Researcher: The target is an ABC-F family ATP-binding cassette domain-containing protein from Arachidicoccus ginsenosidivorans.

Target sequence: MDPHGSYKWQKRATVGELLTTTNRIFELDQDYQIIQNQLSVRQQVDLYKHPSMLSHEVGILLTRFLFTPDDWDKPCATLSGGERMRLALCCLSLQKEAIDILILDEPTNNLDLENLIILTEVIADYKGTILVCSHDSLFLQQIGIDKALLIGEGGKLTPF

Starting minibinder: QDLEDFLKNLDEDIPALLIRNRPKDEDDEDKIKIYIEEDEDGRTYLTIIFDGEVYELEPIKKRQ

The predicted pose of the binder on its target:
């Protein structure tokens, strides 16, 4: 049960299919759905890396996100929630130049300190626009929020 | 000041969307444009425009 009675963002559906033609939006939801459970950790990263990125550079990146070489061939299905979060952040870090909008759904909930530090560093390196639902005041201060929209009854948006 | 005080005093029961809207490129002076719009049924949503792409996002209440 969500104690906040909170909302999430969803692409507006005007017909049975969404009208967007590109995924310049990167979403970190609470289930990390961008992670394909049938892929290995390395294969998941390969989906997001630039083709010119060298194999040893991938290894350095994975190590930075706390994946040891023994982890690289593990199926994503076997990852813990914390590991899934770190892998999703690794993928985000590879796509930060292509992403126009980053959507974060309560990103600090249930994170230990280690994962919170990694989240904060990745977000600090991302320069574009962020839409976030969070009640973590320290996190929000660190990422530089410049606007708030209040969500009223029936989901009505008003500026703060 | 008013936003800073709001963020420091967040009530966990107040649903709000928090936004950081910055230029993606240091040479690009325009931010991603974000508008609150209203449809024919009176529902509000965000229209987000950048580099010829248009996204429409609506808040939906999470299932209990």

All structures and binding effects here come from computed models of the complex, not from measurements.

What does L3Q do in the binder's first helix?

Modeller: It is predicted to be harmful. Leu3 rests against the target's Ile145, Asp146 and Lys147, while glutamine only grazes Asp146. A polar amide probably covers this patch less well than leucine.

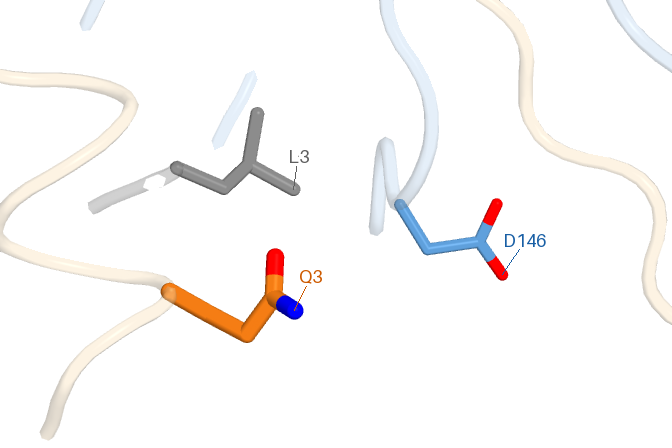
L3Q near target Asp146, with the old binder overlaid on the new pose, the old side chain gray, the new one orange and target residues blue. Throughout, dashed lines are the polar contacts of just the one model drawn; some don't hold up in repeat predictions, and the text doesn't count them.

Researcher: What about Y55E+E56L, in the fourth strand?

Modeller: The pair comes out behind in the prediction. Tyr55 lies against target Ile25, and Glu56 holds target Arg12 through backbone hydrogen bonding and a salt bridge. Neither replacement keeps a steady contact, and the pose shifts. Either mutation could be responsible.

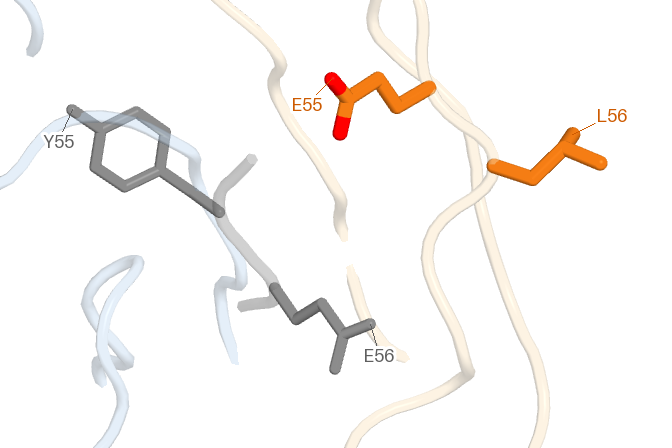
Y55E+E56L, with the old binder overlaid on the new pose and no target residue close enough to draw.

Researcher: And A16M+D39Q, in the first and second strands?

Modeller: A predicted loss. Methionine reaches target Leu150, which alanine only skims, but neutral glutamine gives up Asp39's salt bridge to target Arg12. That may outweigh the added packing.

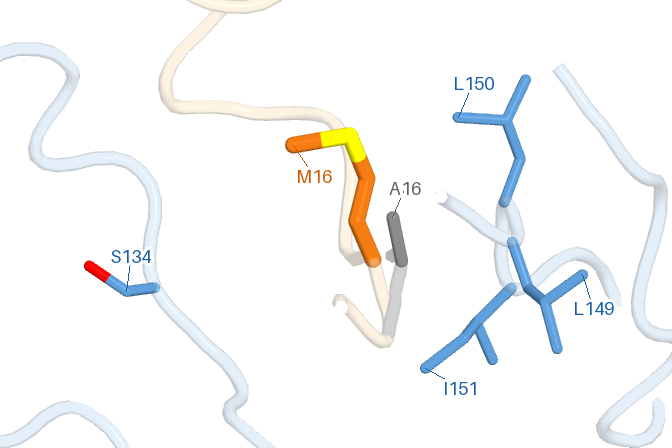
A16M beside target Ser134, Leu149, Leu150 and Ile151.

Researcher: How does R22K+L57V fare?

Modeller: It falls behind in the prediction. Loop residue 22 gains a hydrogen bond from its backbone to target Thr129. In the fourth strand, the smaller Val57 keeps target Trp9 but trades Lys11 for Tyr7. The Asp39 salt bridge also disappears, so the cause is hard to assign.

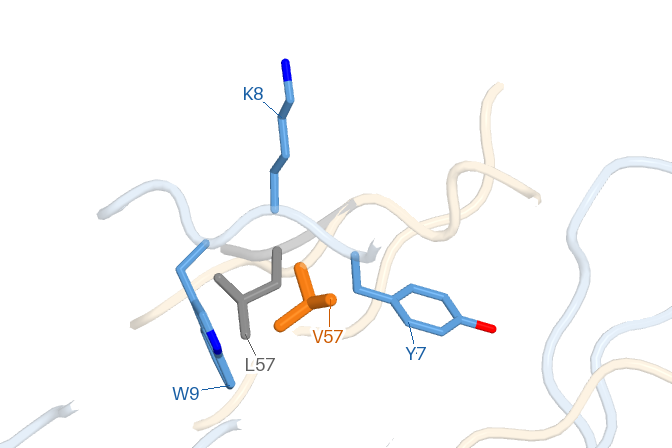
L57V near target Tyr7, Lys8 and Trp9, with the old binder overlaid on the new pose.

Researcher: What happens with F6L, in the first helix?

Modeller: It is predicted to be harmless, though it is not kept. Phe6 touches target Ala148, Leu150 and Phe160. Leucine retains only Phe160, so a smaller hydrophobic group apparently suffices.

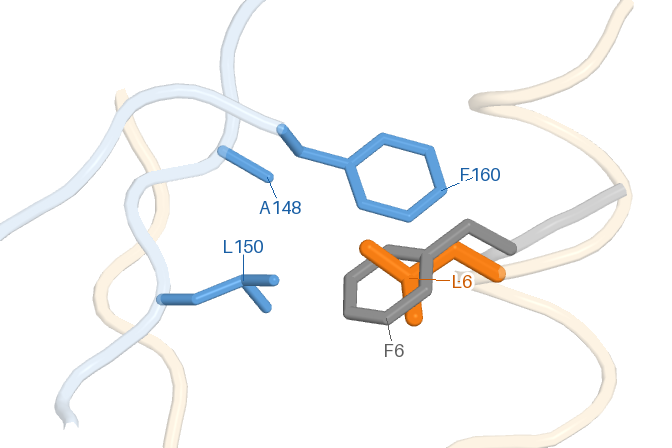
F6L beside target Ala148, Leu150 and Phe160.

Researcher: And I60L, in the fourth strand?

Modeller: The prediction is about level, so Ile60 stays. Both residues touch target Gln10 and pair with the backbone of target Lys8, a bond that need not depend on side-chain branching.

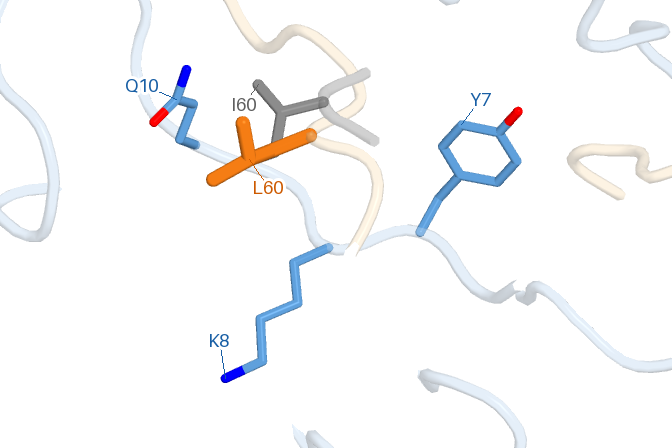
I60L beside target Tyr7, Lys8 and Gln10.

Researcher: What does L3R do?

Modeller: It brings a predicted loss. Arginine touches target Ile145 and hydrogen-bonds to its backbone, but loses leucine's contacts with Asp146 and Lys147. The new bond seems a poor substitute for leucine's fit.

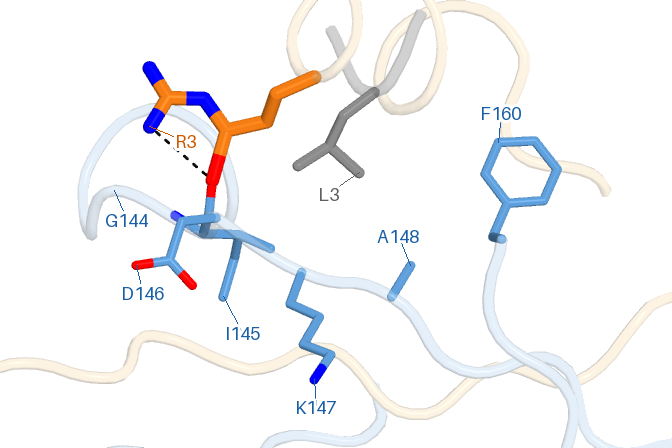
L3R among target Ile145, Asp146, Lys147 and Phe160.

Researcher: How about Y45M, in the third strand?

Modeller: This variant comes out behind in the prediction. Both side chains meet target Arg12, but a flat aromatic ring may support its guanidinium group better than flexible methionine does.

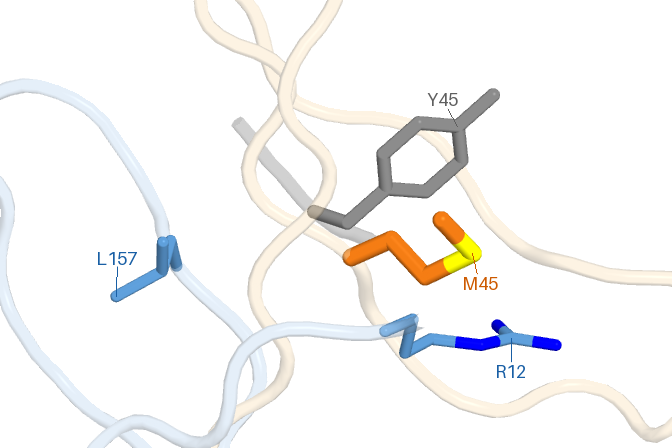
Y45M with target Arg12 and Leu157.

Researcher: And L7D, in the first helix?

Modeller: It is predicted to be harmful, with a pose too uncertain to read contacts from. Leu7 sits against target Leu140 and Ile145, where burying a carboxylate would probably be costly.

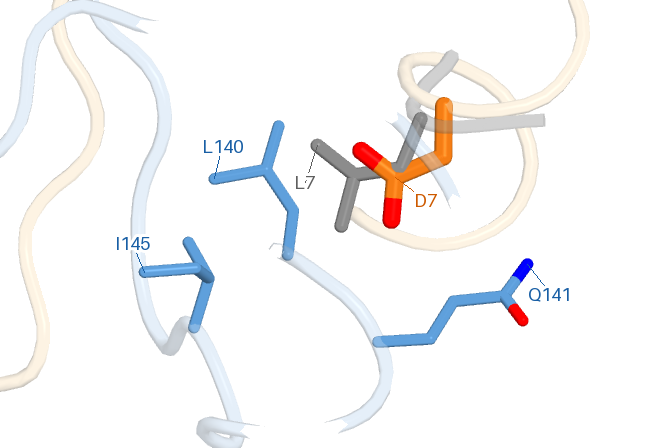
L7D with target Leu140, Gln141 and Ile145.

Researcher: What comes of L46F+V54N, in the third and fourth strands?

Modeller: A predicted loss. Leu46 touches target Trp9 and Leu157, whereas phenylalanine keeps only Leu157. Residue 54 stays peripheral. Target Arg12 also loses its salt bridge to Asp39 and backbone pairing with Glu56, but neither mutation can be singled out.

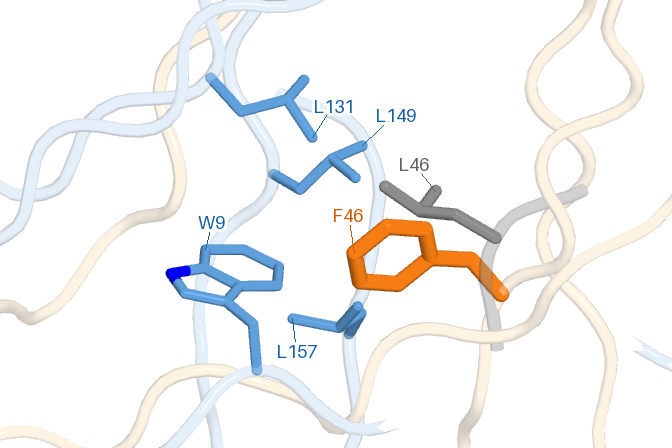
L46F among target Trp9, Leu131, Leu149 and Leu157.

Researcher: What about R22M?

Modeller: It makes no clear predicted difference, and the starting design remains the current lead. Arg22 only brushes the target, and methionine bonds to target Asp146 through its backbone, so this side chain seems to matter little.

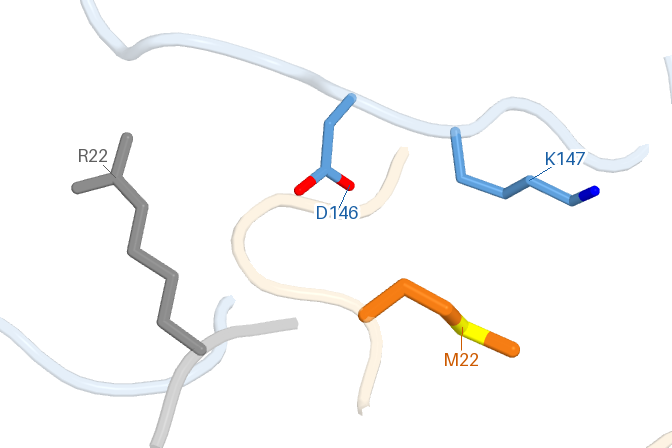
R22M near target Asp146 and Lys147, with the old binder overlaid on the new pose.

Researcher: And F50R, in the third strand?

Modeller: It is predicted to be helpful, and this variant becomes the current lead. Phe50 lies against target Asp100 with nothing to offer its negative charge. Arginine keeps that contact, adds a salt bridge and reaches target Gly128. Matching the charge is the likely benefit.

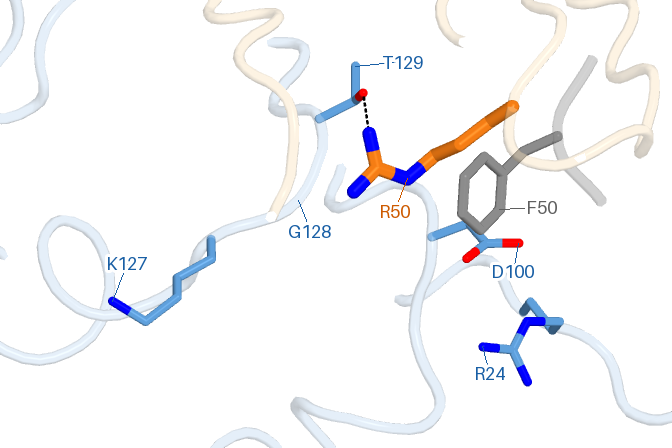
F50R with target Arg24, Asp100, Lys127, Gly128 and Thr129.

Researcher: What does A16Q do on that background?

Modeller: It is predicted to be harmless, and is not carried forward. Glutamine hydrogen-bonds to target His135, where alanine makes only glancing contacts nearby. The bond may merely repay the cost of shedding water.

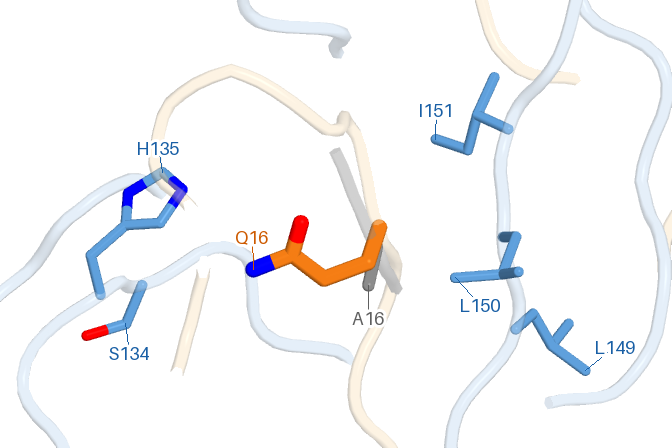
A16Q near target Ser134, His135 and Leu150.

Researcher: How does D2T+L57F fare?

Modeller: It comes out ahead in the prediction, and both mutations join the current lead. Residue 2 hardly meets target Phe160 either way. Leu57 touches only target Lys11 in the previous lead, while phenylalanine also reaches Trp9, Gln10, Ile25, Ile101, Ile103 and Leu131. Filling this largely hydrophobic pocket is a plausible explanation, although no variant separates the mutations.

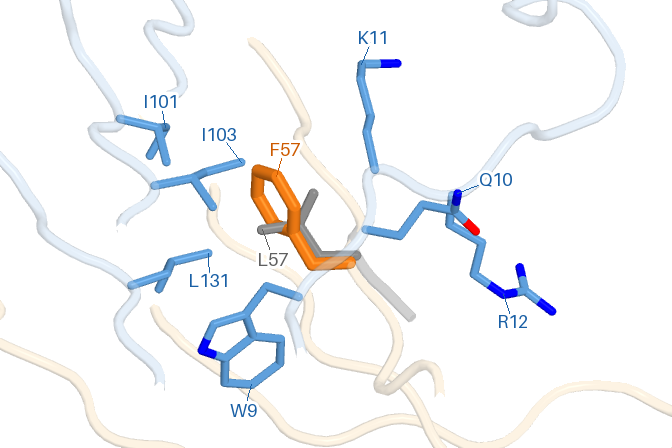
L57F among target Trp9, Lys11, Ile101, Ile103 and Leu131.

Researcher: What about L3H?

Modeller: It is predicted to be harmful. Leu3 now contacts target Asp146, Lys147 and Phe160, and histidine keeps only Asp146. Like glutamine and arginine, it is more polar and covers less of the patch, suggesting a preference for leucine's nonpolar shape.

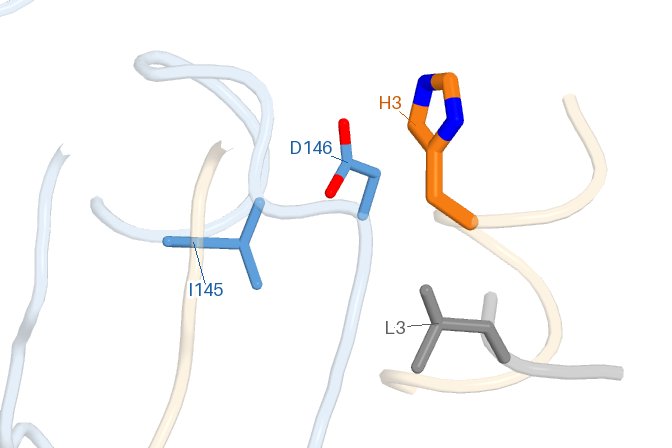
L3H near target Ile145 and Asp146, with the old binder overlaid on the new pose.

Researcher: And Y45S+P59I?

Modeller: Together they give a predicted loss. In the fourth strand, isoleucine adds target Tyr7, Trp9 and Ile151 to proline's contact with Leu157, but Ser45 scarcely reaches target Arg12. A cost from removing the ring would agree with Y45M, though losing proline's rigidity could also matter.

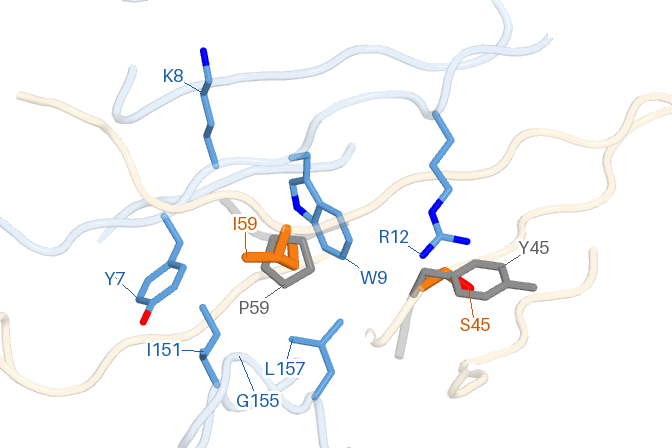
Y45S+P59I with target Tyr7, Trp9, Arg12, Ile151 and Leu157.

Researcher: What happens with L7I?

Modeller: It comes out about even in the prediction, so Leu7 stays. Isoleucine preserves the backbone hydrogen bond to target Ser137 and the contact with Ile145, and also meets Leu140. Set beside L7D, this suggests that hydrophobicity matters more here than exact shape.

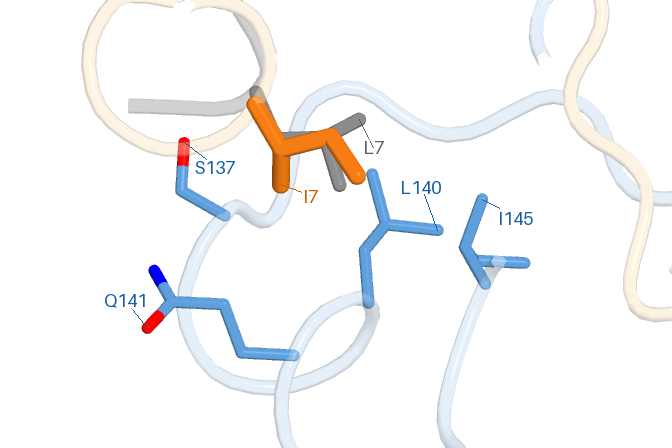
L7I beside target Ser137, Leu140, Gln141 and Ile145.

Researcher: And L18F, in the first strand?

Modeller: A predicted gain, and it joins the current lead. Like leucine, phenylalanine pairs with the backbone of target Val132 and nestles against Leu140, Ile145 and Ala148. Its backbone also gains a hydrogen bond to target Trp9. The larger ring probably fills the same hydrophobic hollow more completely.

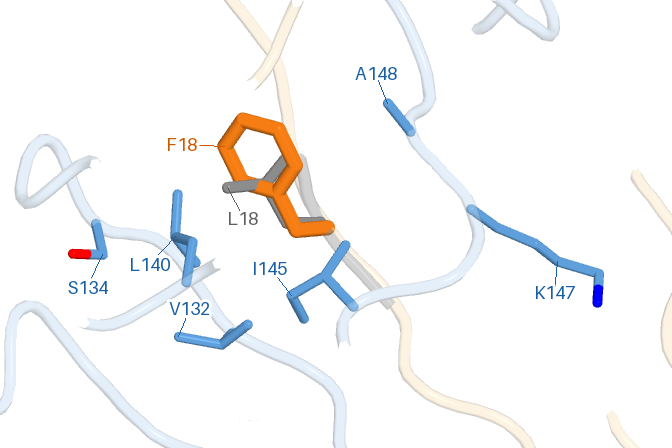
L18F among target Val132, Leu140, Ile145 and Ala148.

Researcher: Which design is best overall?

Modeller: The one carrying D2T+L18F+F50R+L57F. It comes out far ahead of the start in the prediction, with a confidently modelled interface.

Final sequence: QTLEDFLKNLDEDIPALFIRNRPKDEDDEDKIKIYIEEDEDGRTYLTIIRDGEVYEFEPIKKRQ

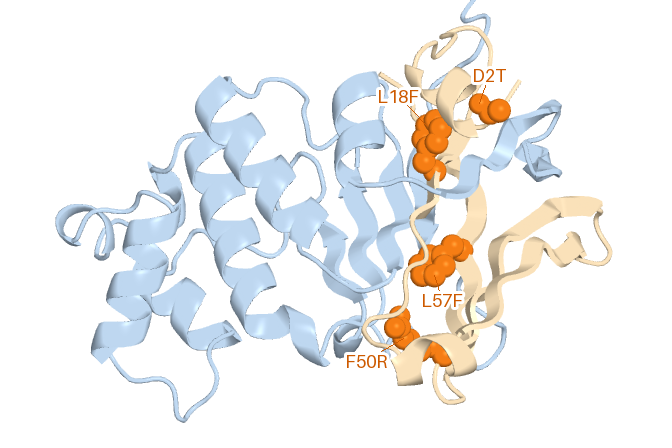
The whole final complex, with the target pale blue, the binder pale orange and the side chains that differ from the start as orange spheres.

Researcher: What does this target want from a binder?

Modeller: The predictions favor strands that pair with the target's backbone, through binder residues 17 to 20 and Glu56, Glu58, Ile60 and Lys62. Large hydrophobic side chains appear to anchor them: Phe18 against target Leu140, Ile145 and Ala148, and probably Phe57 in the pocket around target Trp9. On the binder's helix, they favor leucine at position 3 and nonpolar residues at 6 and 7, with some freedom of shape.

They also favor matched charges, with Arg50 facing target Asp100, and Asp39 and Glu56 joining the Tyr45 ring around target Arg12. Binder positions 16, 22 and 60 tolerate some change. The changes to avoid are polar residues at 3, an acid at 7, and mutations that strip contacts from target Arg12, even when they add packing elsewhere.